User: My starting design is a 67-residue minibinder against a MarR family protein from a Pseudovibrio species.

Target: MQDNYLADQLSAISTTLEDASLQAYGGLPVSSVAVLMLLNRRVAPSLGFIADQIRLSHSATVRVIDRLEKKQLVKRVKRQGRNVKVGLTFEGKRRANELGKARTHTAEALLKNLDTDQRATLSEIFSKMLKGLDHSASARFCSSKIETEAST

Binder: PSQDEIDQTIDFAKEGIANPKMTADEKASARRIKKRLEAADTLTDAEIRDAIAAFYVVFNVFTKRNN

Structure prediction before any mutation:
């Protein structure tokens, strides 16, 4: 059945893109990379939003944030009641951009044999697939024209 | 643009100005943009967006030179 083959293809593409990000930032755990990439797209989200989007417990998310803060890549910003917000530092923004560039470079290599029409068709197909999913992976990677504050 | 985005950009500018690897021209630009964003309540949304975009031009030049 063709569905198993497509599932394998999706897994290979997903892994290739994720590995490029990890290689660009060698030594950082996957959860740390996920947080940096999320913060590059979402300005100062709450800690609860981060936990929800990266699919970790609150306590595990706190530990990831603490580790990144110790590395001076993120910082906790103004607390409003019990909602802690987390933002990138200047160096954290540089590092998140480097991860994004590695991903973009790998994506171009994967797409290089597709002409303009094929790329447009692929984008349409991906949009259909993602529209039904409204999940954390989409929030971390897909473009938003205007960043809005995470719910607080 | 949200206040969080304005505040983050101001913080980035402060950190850049303190960075010895930034050139004098980059620091001067960052100082000018920081001052403008600190008075964001006097700016339209479009002007705030332009100031934020201008900062990221400086940021990207710095990052590329130090990559």
């Amino acid at each position: 059945m063709q569905d198993n083959y497509l599932a394998d293809q999706l897994s290979a593409i997903s892994t290739t893109l994720e590995d490029a990000s990890l290689q660009a930032y060698g030594g950082l755990p996957v959860s740390s990379v996920a947080v940096l990439m999320l913060l590059n797209r979402r300005v100062a989200p709450s800690l609860g939003f981060i936990a929800d989007q990266i699919r970790l417990s609150h306590s595990a998310t706190v530990r990831v944030i603490d580790r990144l803060e110790k590395k001076q890549l993120v910082k906790r910003v103004k607390r409003q009641g019990r909602n802690v917000k987390v933002g990138l530092t200047f160096e954290g923004k540089r590092r998140a951009n480097e991860l994004g560039k590695a991903r973009t470079h790998t994506a171009e290599a994967l797409l290089k044999n597709l002409d303009t029409d094929q790329r447009a068709t692929l984008s349409e197909i991906f949009s259909k697939m993602l529209k039904g999913l409204d999940h954390s992976a989409s929030a971390r990677f897909c473009s938003s024209k205007i960043e809005t504050e995470a719910s607080t | 643009p949200s206040q969080d985005e304005i505040d983050q950009t101001i913080d980035f500018a402060k950190e850049g100005i303190a960075n010895p690897k930034m050139t004098a021209d980059e620091k001067a630009s960052a100082r000018r943009i920081k001052k403008r964003l600190e008075a964001a309540d006097t700016l339209t949304d479009a002007e705030i967006r332009d100031a934020i975009a201008a900062f990221y031009v400086v940021f990207n030049v710095f990052t590329k030179r130090n990559n």

How does it sit?

Model: All structures and binding effects here are computed, and none is experimentally tested. The binder's first helix runs from target V43 and A44 to F90, with binder D4 and D11 forming salt bridges to target K85 and K75. Its third helix lays aromatic rings against the target helix bearing F90, K93 and R94.

User: Is F to L at position 12 something I'd regret ordering?

Model: Probably; predicted binding gets much worse. In the first helix, binder F12 packs against target L88, T89, F90 and K93. Leucine reaches only T89 and F90, suggesting it covers too little of this patch. Binder F62 also loses target R94.

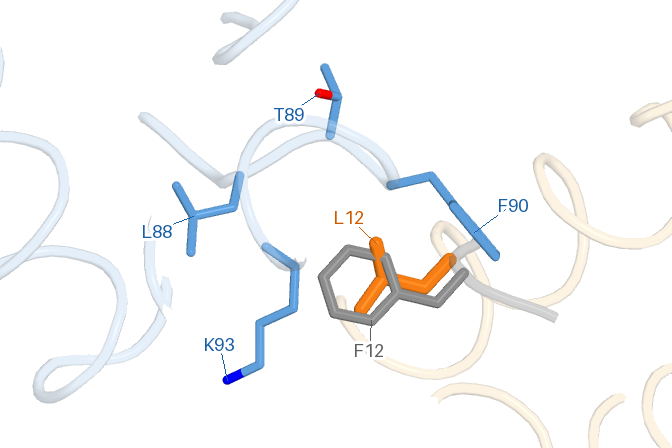
F to L at position 12 beside target L88, T89, F90 and K93, with the old side chain gray, the new orange and the target blue. The close-ups each come from a single predicted structure, whose polar contacts are dashed; the text counts only contacts that most of the models share.

User: Does Y to Q at position 56 improve binding?

Model: No, it is a predicted regression. The third-helix tyrosine rests on target K93, probably against the lysine's hydrocarbon stem. Glutamine makes no lasting contact, and binder F62 again loses target R94.

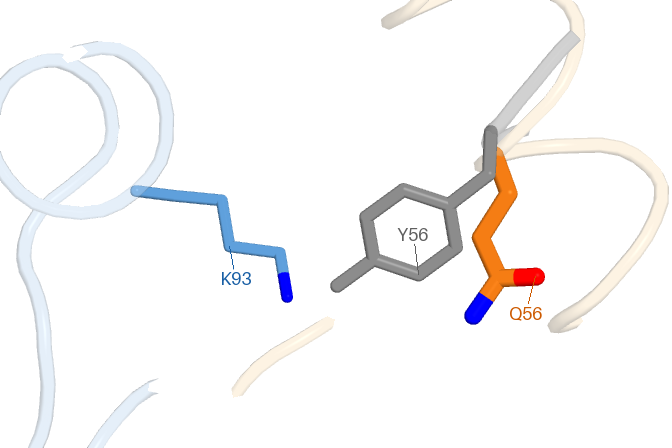
Y to Q at position 56, with target K93.

User: Say whether F to Q at position 12 raises binding.

Model: It doesn't; predicted binding is about flat, so the parent stays. Glutamine touches target T89 and F90 but not K93, and both it and binder Q8 hydrogen-bond to the target's L88 backbone. Those bonds may offset the missing ring, which leucine's side chain cannot do.

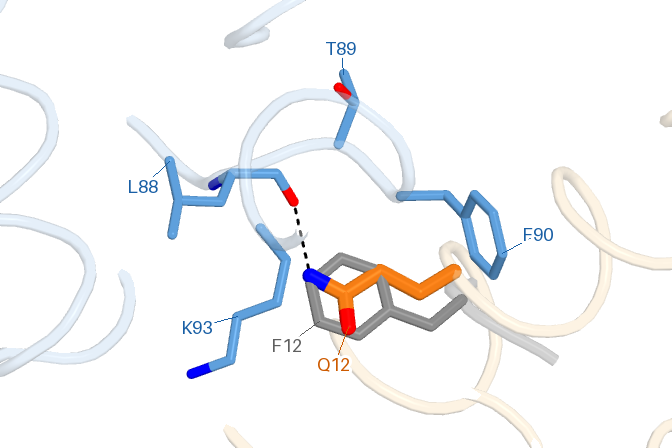
F to Q at position 12, with target L88, T89, F90 and K93.

User: With N to H at position 19, does the variant bind more tightly than the parent?

Model: Yes, it is predicted to bind more tightly, and becomes the new parent. This loop residue only grazes target F90 before and after, so the contacts don't explain the gain.

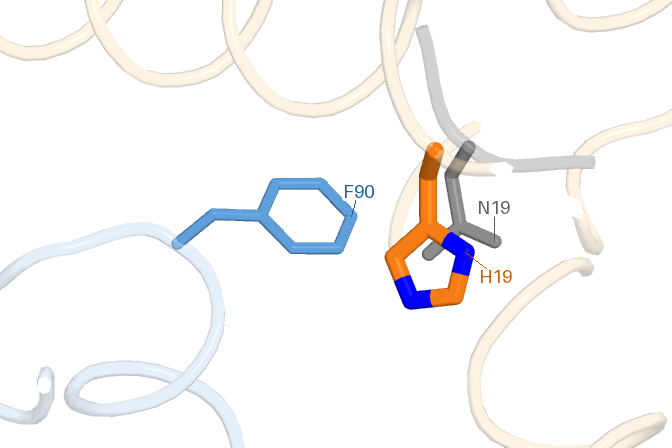
N to H at position 19, with target F90.

User: Does the variant with F to A at position 62 retain less affinity than this parent?

Model: Yes, far less is predicted. The third-helix phenylalanine lies against target F90 and R94, and with alanine no reliable bound arrangement emerges. A methyl group presumably cannot cover those two large side chains.

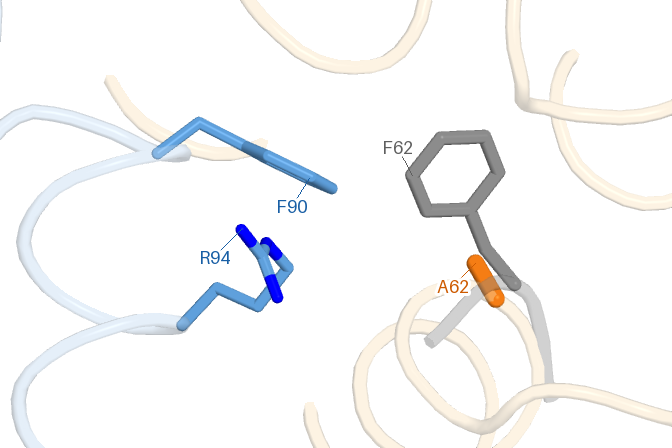
F to A at position 62, with target F90 and R94.

User: Would I regret ordering F to H at position 59?

Model: Probably; predicted binding drops sharply. Like the phenylalanine, histidine contacts target F90, K93 and R94 from the third helix, and it adds a hydrogen bond to the F90 backbone. However, binder T63 now merely touches target R94 instead of hydrogen-bonding to it. A polar ring may also suit this spot less well.

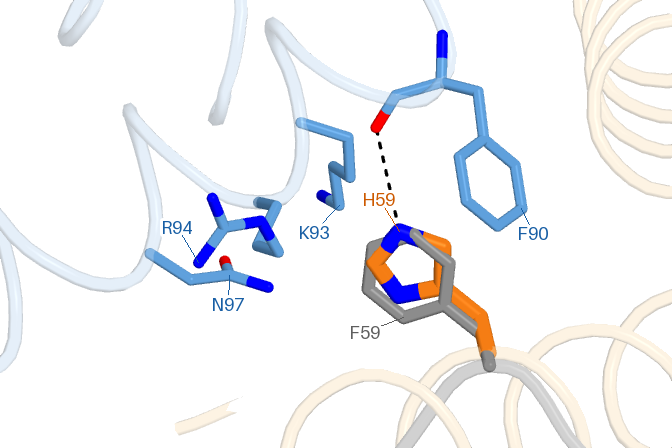
F to H at position 59, with target F90, K93, R94 and N97.

User: Is D to V at position 4 an improvement?

Model: No, it is a large predicted regression. Early in the first helix, the aspartate touches target A44 and pairs with K85. Valine trades both for contact with target V43, which apparently cannot replace the charge pairing.

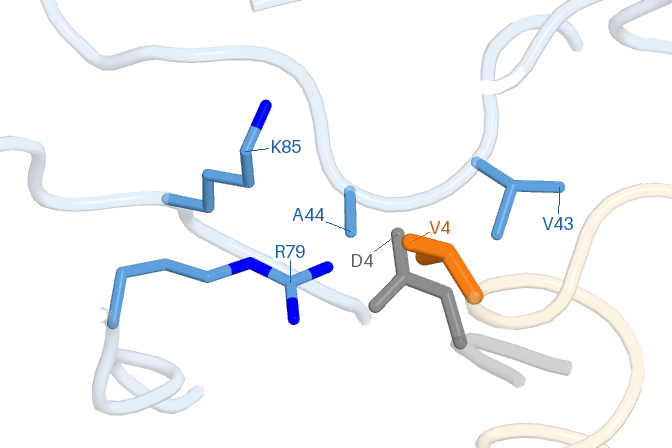
D to V at position 4, with target V43, A44, R79 and K85.

User: Say whether E to L at position 15 raises binding.

Model: It doesn't; it lowers predicted binding greatly. The first-helix glutamate leans on target F90 and hydrogen-bonds to its backbone. Leucine's side chain cannot form that bond, which may be why its complex has no dependable placement.

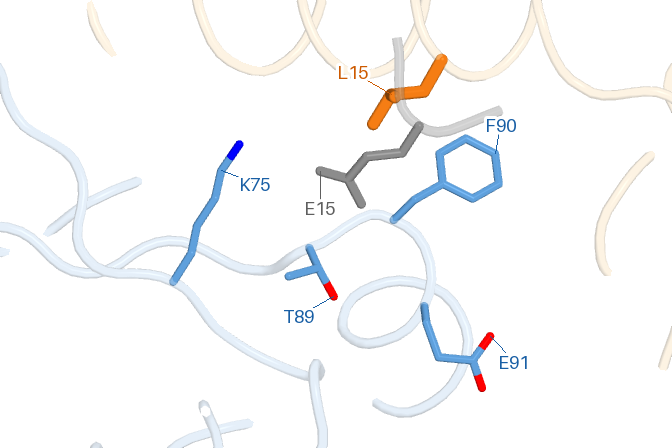
E to L at position 15, with target K75, T89, F90 and E91.

User: Does the variant with E to Q at position 15 bind more tightly than the parent?

Model: No; predicted binding is weaker. Glutamine still touches target F90 but misses the backbone hydrogen bond, and binder T63 loses its bond to target R94. These losses plausibly account for the decline.

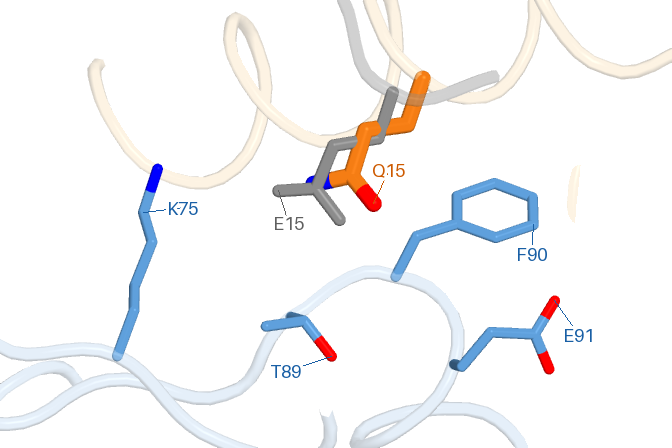
E to Q at position 15, with target K75, T89, F90 and E91.

User: Does the variant with D to W at position 4 retain less affinity?

Model: Yes, much less is expected. Tryptophan removes the charge that pairs with target K85 and adds bulk near A44, and the binder's placement becomes uncertain. As with valine, hydrophobic surface seems a poor exchange for the acid.

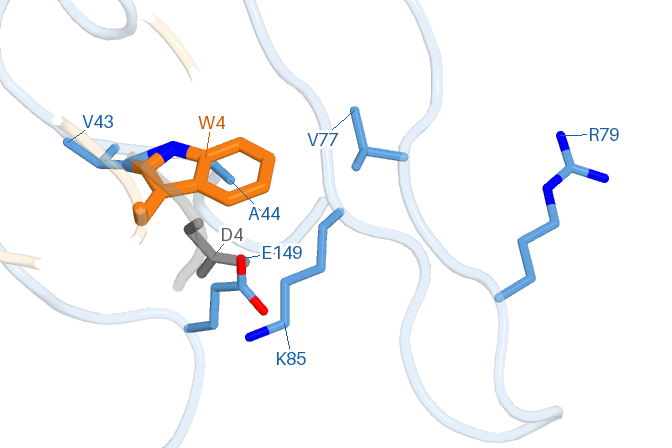
D to W at position 4, with target V43, A44, R79 and K85.

User: Is F to W at position 12 one I'd regret ordering?

Model: No, it improves predicted binding and becomes the parent. Tryptophan keeps the packing on target T89, F90 and K93 while hydrogen-bonding to the backbone of L88 and T89. It seems to combine phenylalanine's broad face with a donor like glutamine's. Binder H19 now settles on target F90 and hydrogen-bonds to E91, though binder Y56 leaves target K93.

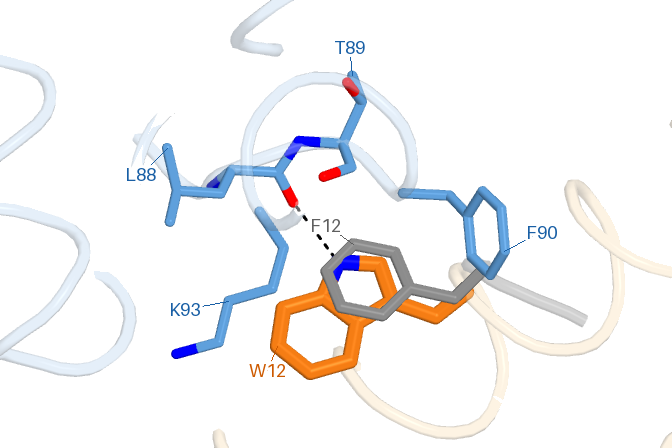
F to W at position 12, with target L88, T89, F90 and K93.

User: Does Q to F at position 8 represent an improvement?

Model: No, a large regression is predicted. This first-helix glutamine only brushes target V43, G87 and L88, yet phenylalanine leaves no convincing complex. The ring may crowd the site, but such light contacts don't settle the cause.

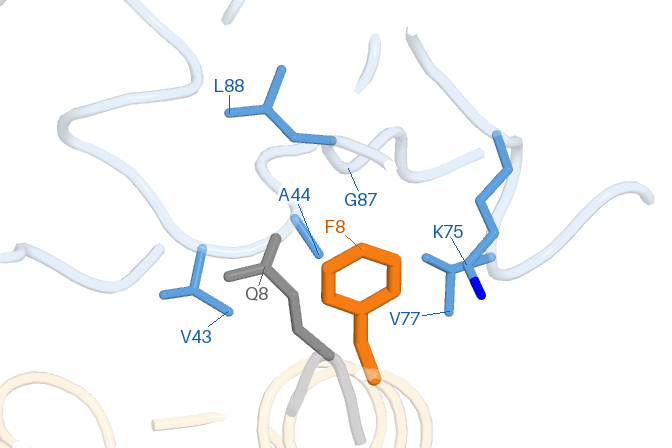
Q to F at position 8, with target V43, G87 and L88.

User: Say whether T to D at position 63 raises binding.

Model: It doesn't; computed binding is roughly level, and the parent keeps threonine. On the third helix, a hydrogen bond to target R94 becomes a salt bridge, and the backbone of binder N66 also bonds to that arginine. The cost of stripping water from the charges may cancel the benefit.

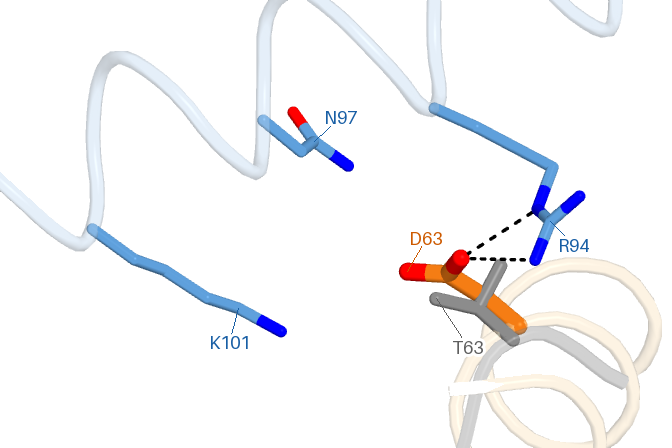
T to D at position 63, with target R94, N97 and K101.

User: With W to E at position 12, is binding tighter than the parent's?

Model: No; it is predicted to be far weaker, with no trustworthy bound structure. Glutamate lacks both the ring that covers target T89, F90 and K93 and a donor for the L88 and T89 backbone. Unlike glutamine, it probably faces backbone oxygens with a negative charge.

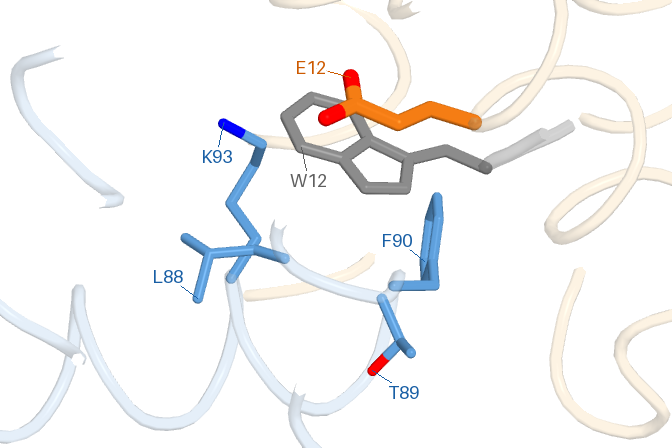
W to E at position 12, with target L88, T89, F90 and K93.

User: Does F to W at position 59 retain less affinity than the parent?

Model: Yes, far less in the prediction. Tryptophan keeps target F90, K93 and R94 and also reaches N97. But binder F62 and T63 lose target R94, and binder H19 loses its bond to target E91, suggesting that the larger ring displaces its neighbors.

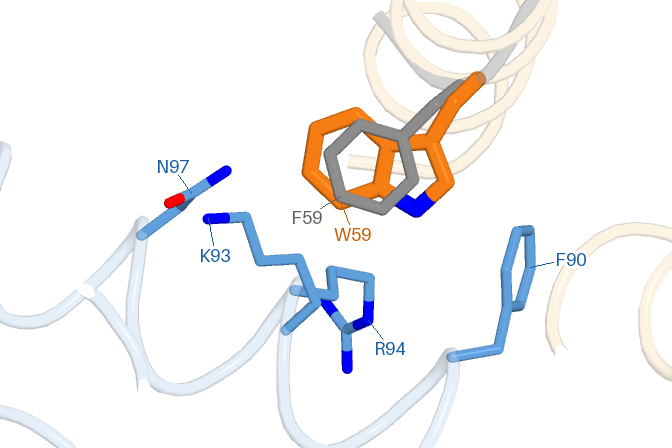
F to W at position 59, with target F90, K93, R94 and N97.

User: On the parent carrying W12, would I regret ordering E to Q at position 15?

Model: Not really; predicted binding is essentially unchanged, and the parent stays. This time glutamine matches glutamate, touching target T89 and F90 and keeping the F90 backbone hydrogen bond. Across the substitutions at this position, that bond appears to matter more than the charge.

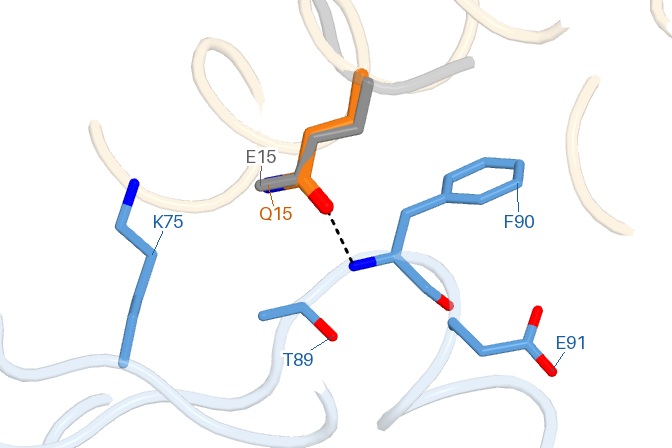
E to Q at position 15 in the W12 parent, with target K75, T89, F90 and E91.

User: Which design is best overall?

Model: The one carrying N to H at position 19 and F to W at position 12. It is predicted to bind far better than the start, with a confidently modeled interface.

Final binder: PSQDEIDQTIDWAKEGIAHPKMTADEKASARRIKKRLEAADTLTDAEIRDAIAAFYVVFNVFTKRNN

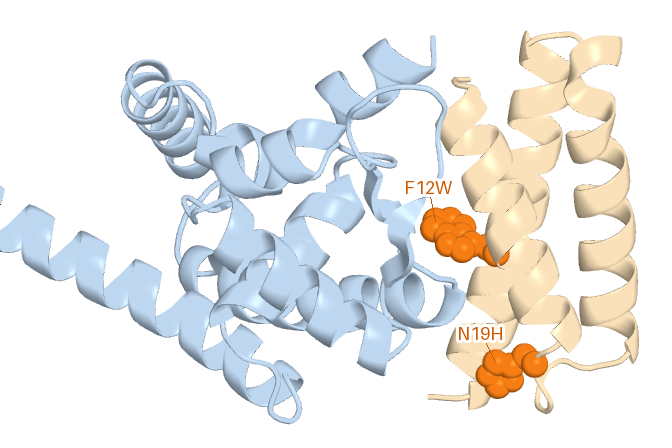
The final complex, with the target pale blue, the binder pale orange and the changed side chains as orange spheres.

User: What does this target want from a binder?

Model: The predictions favor surrounding target F90, here with binder W12, E15, H19, M22, F55, F59 and F62. Position 12 does best with an aromatic side chain that also donates a hydrogen bond to the target backbone. Positions 59 and 62 favor phenylalanine, 19 favors histidine over asparagine, and 15 needs a polar group that reaches the target's F90 backbone. Threonine or aspartate at 63 can engage target R94.

Along the first helix, acids meet the target's positive charges: binder D4 pairs with R79 and K85, binder D7 with R79, and binder D11 with K75. Only D4 is probed by substitution.

The predictions disfavor hydrophobic replacements at 4, 8 and 15, leucine or glutamate at 12, histidine or tryptophan at 59, and alanine at 62. They also count against glutamine at 56 in the starting design.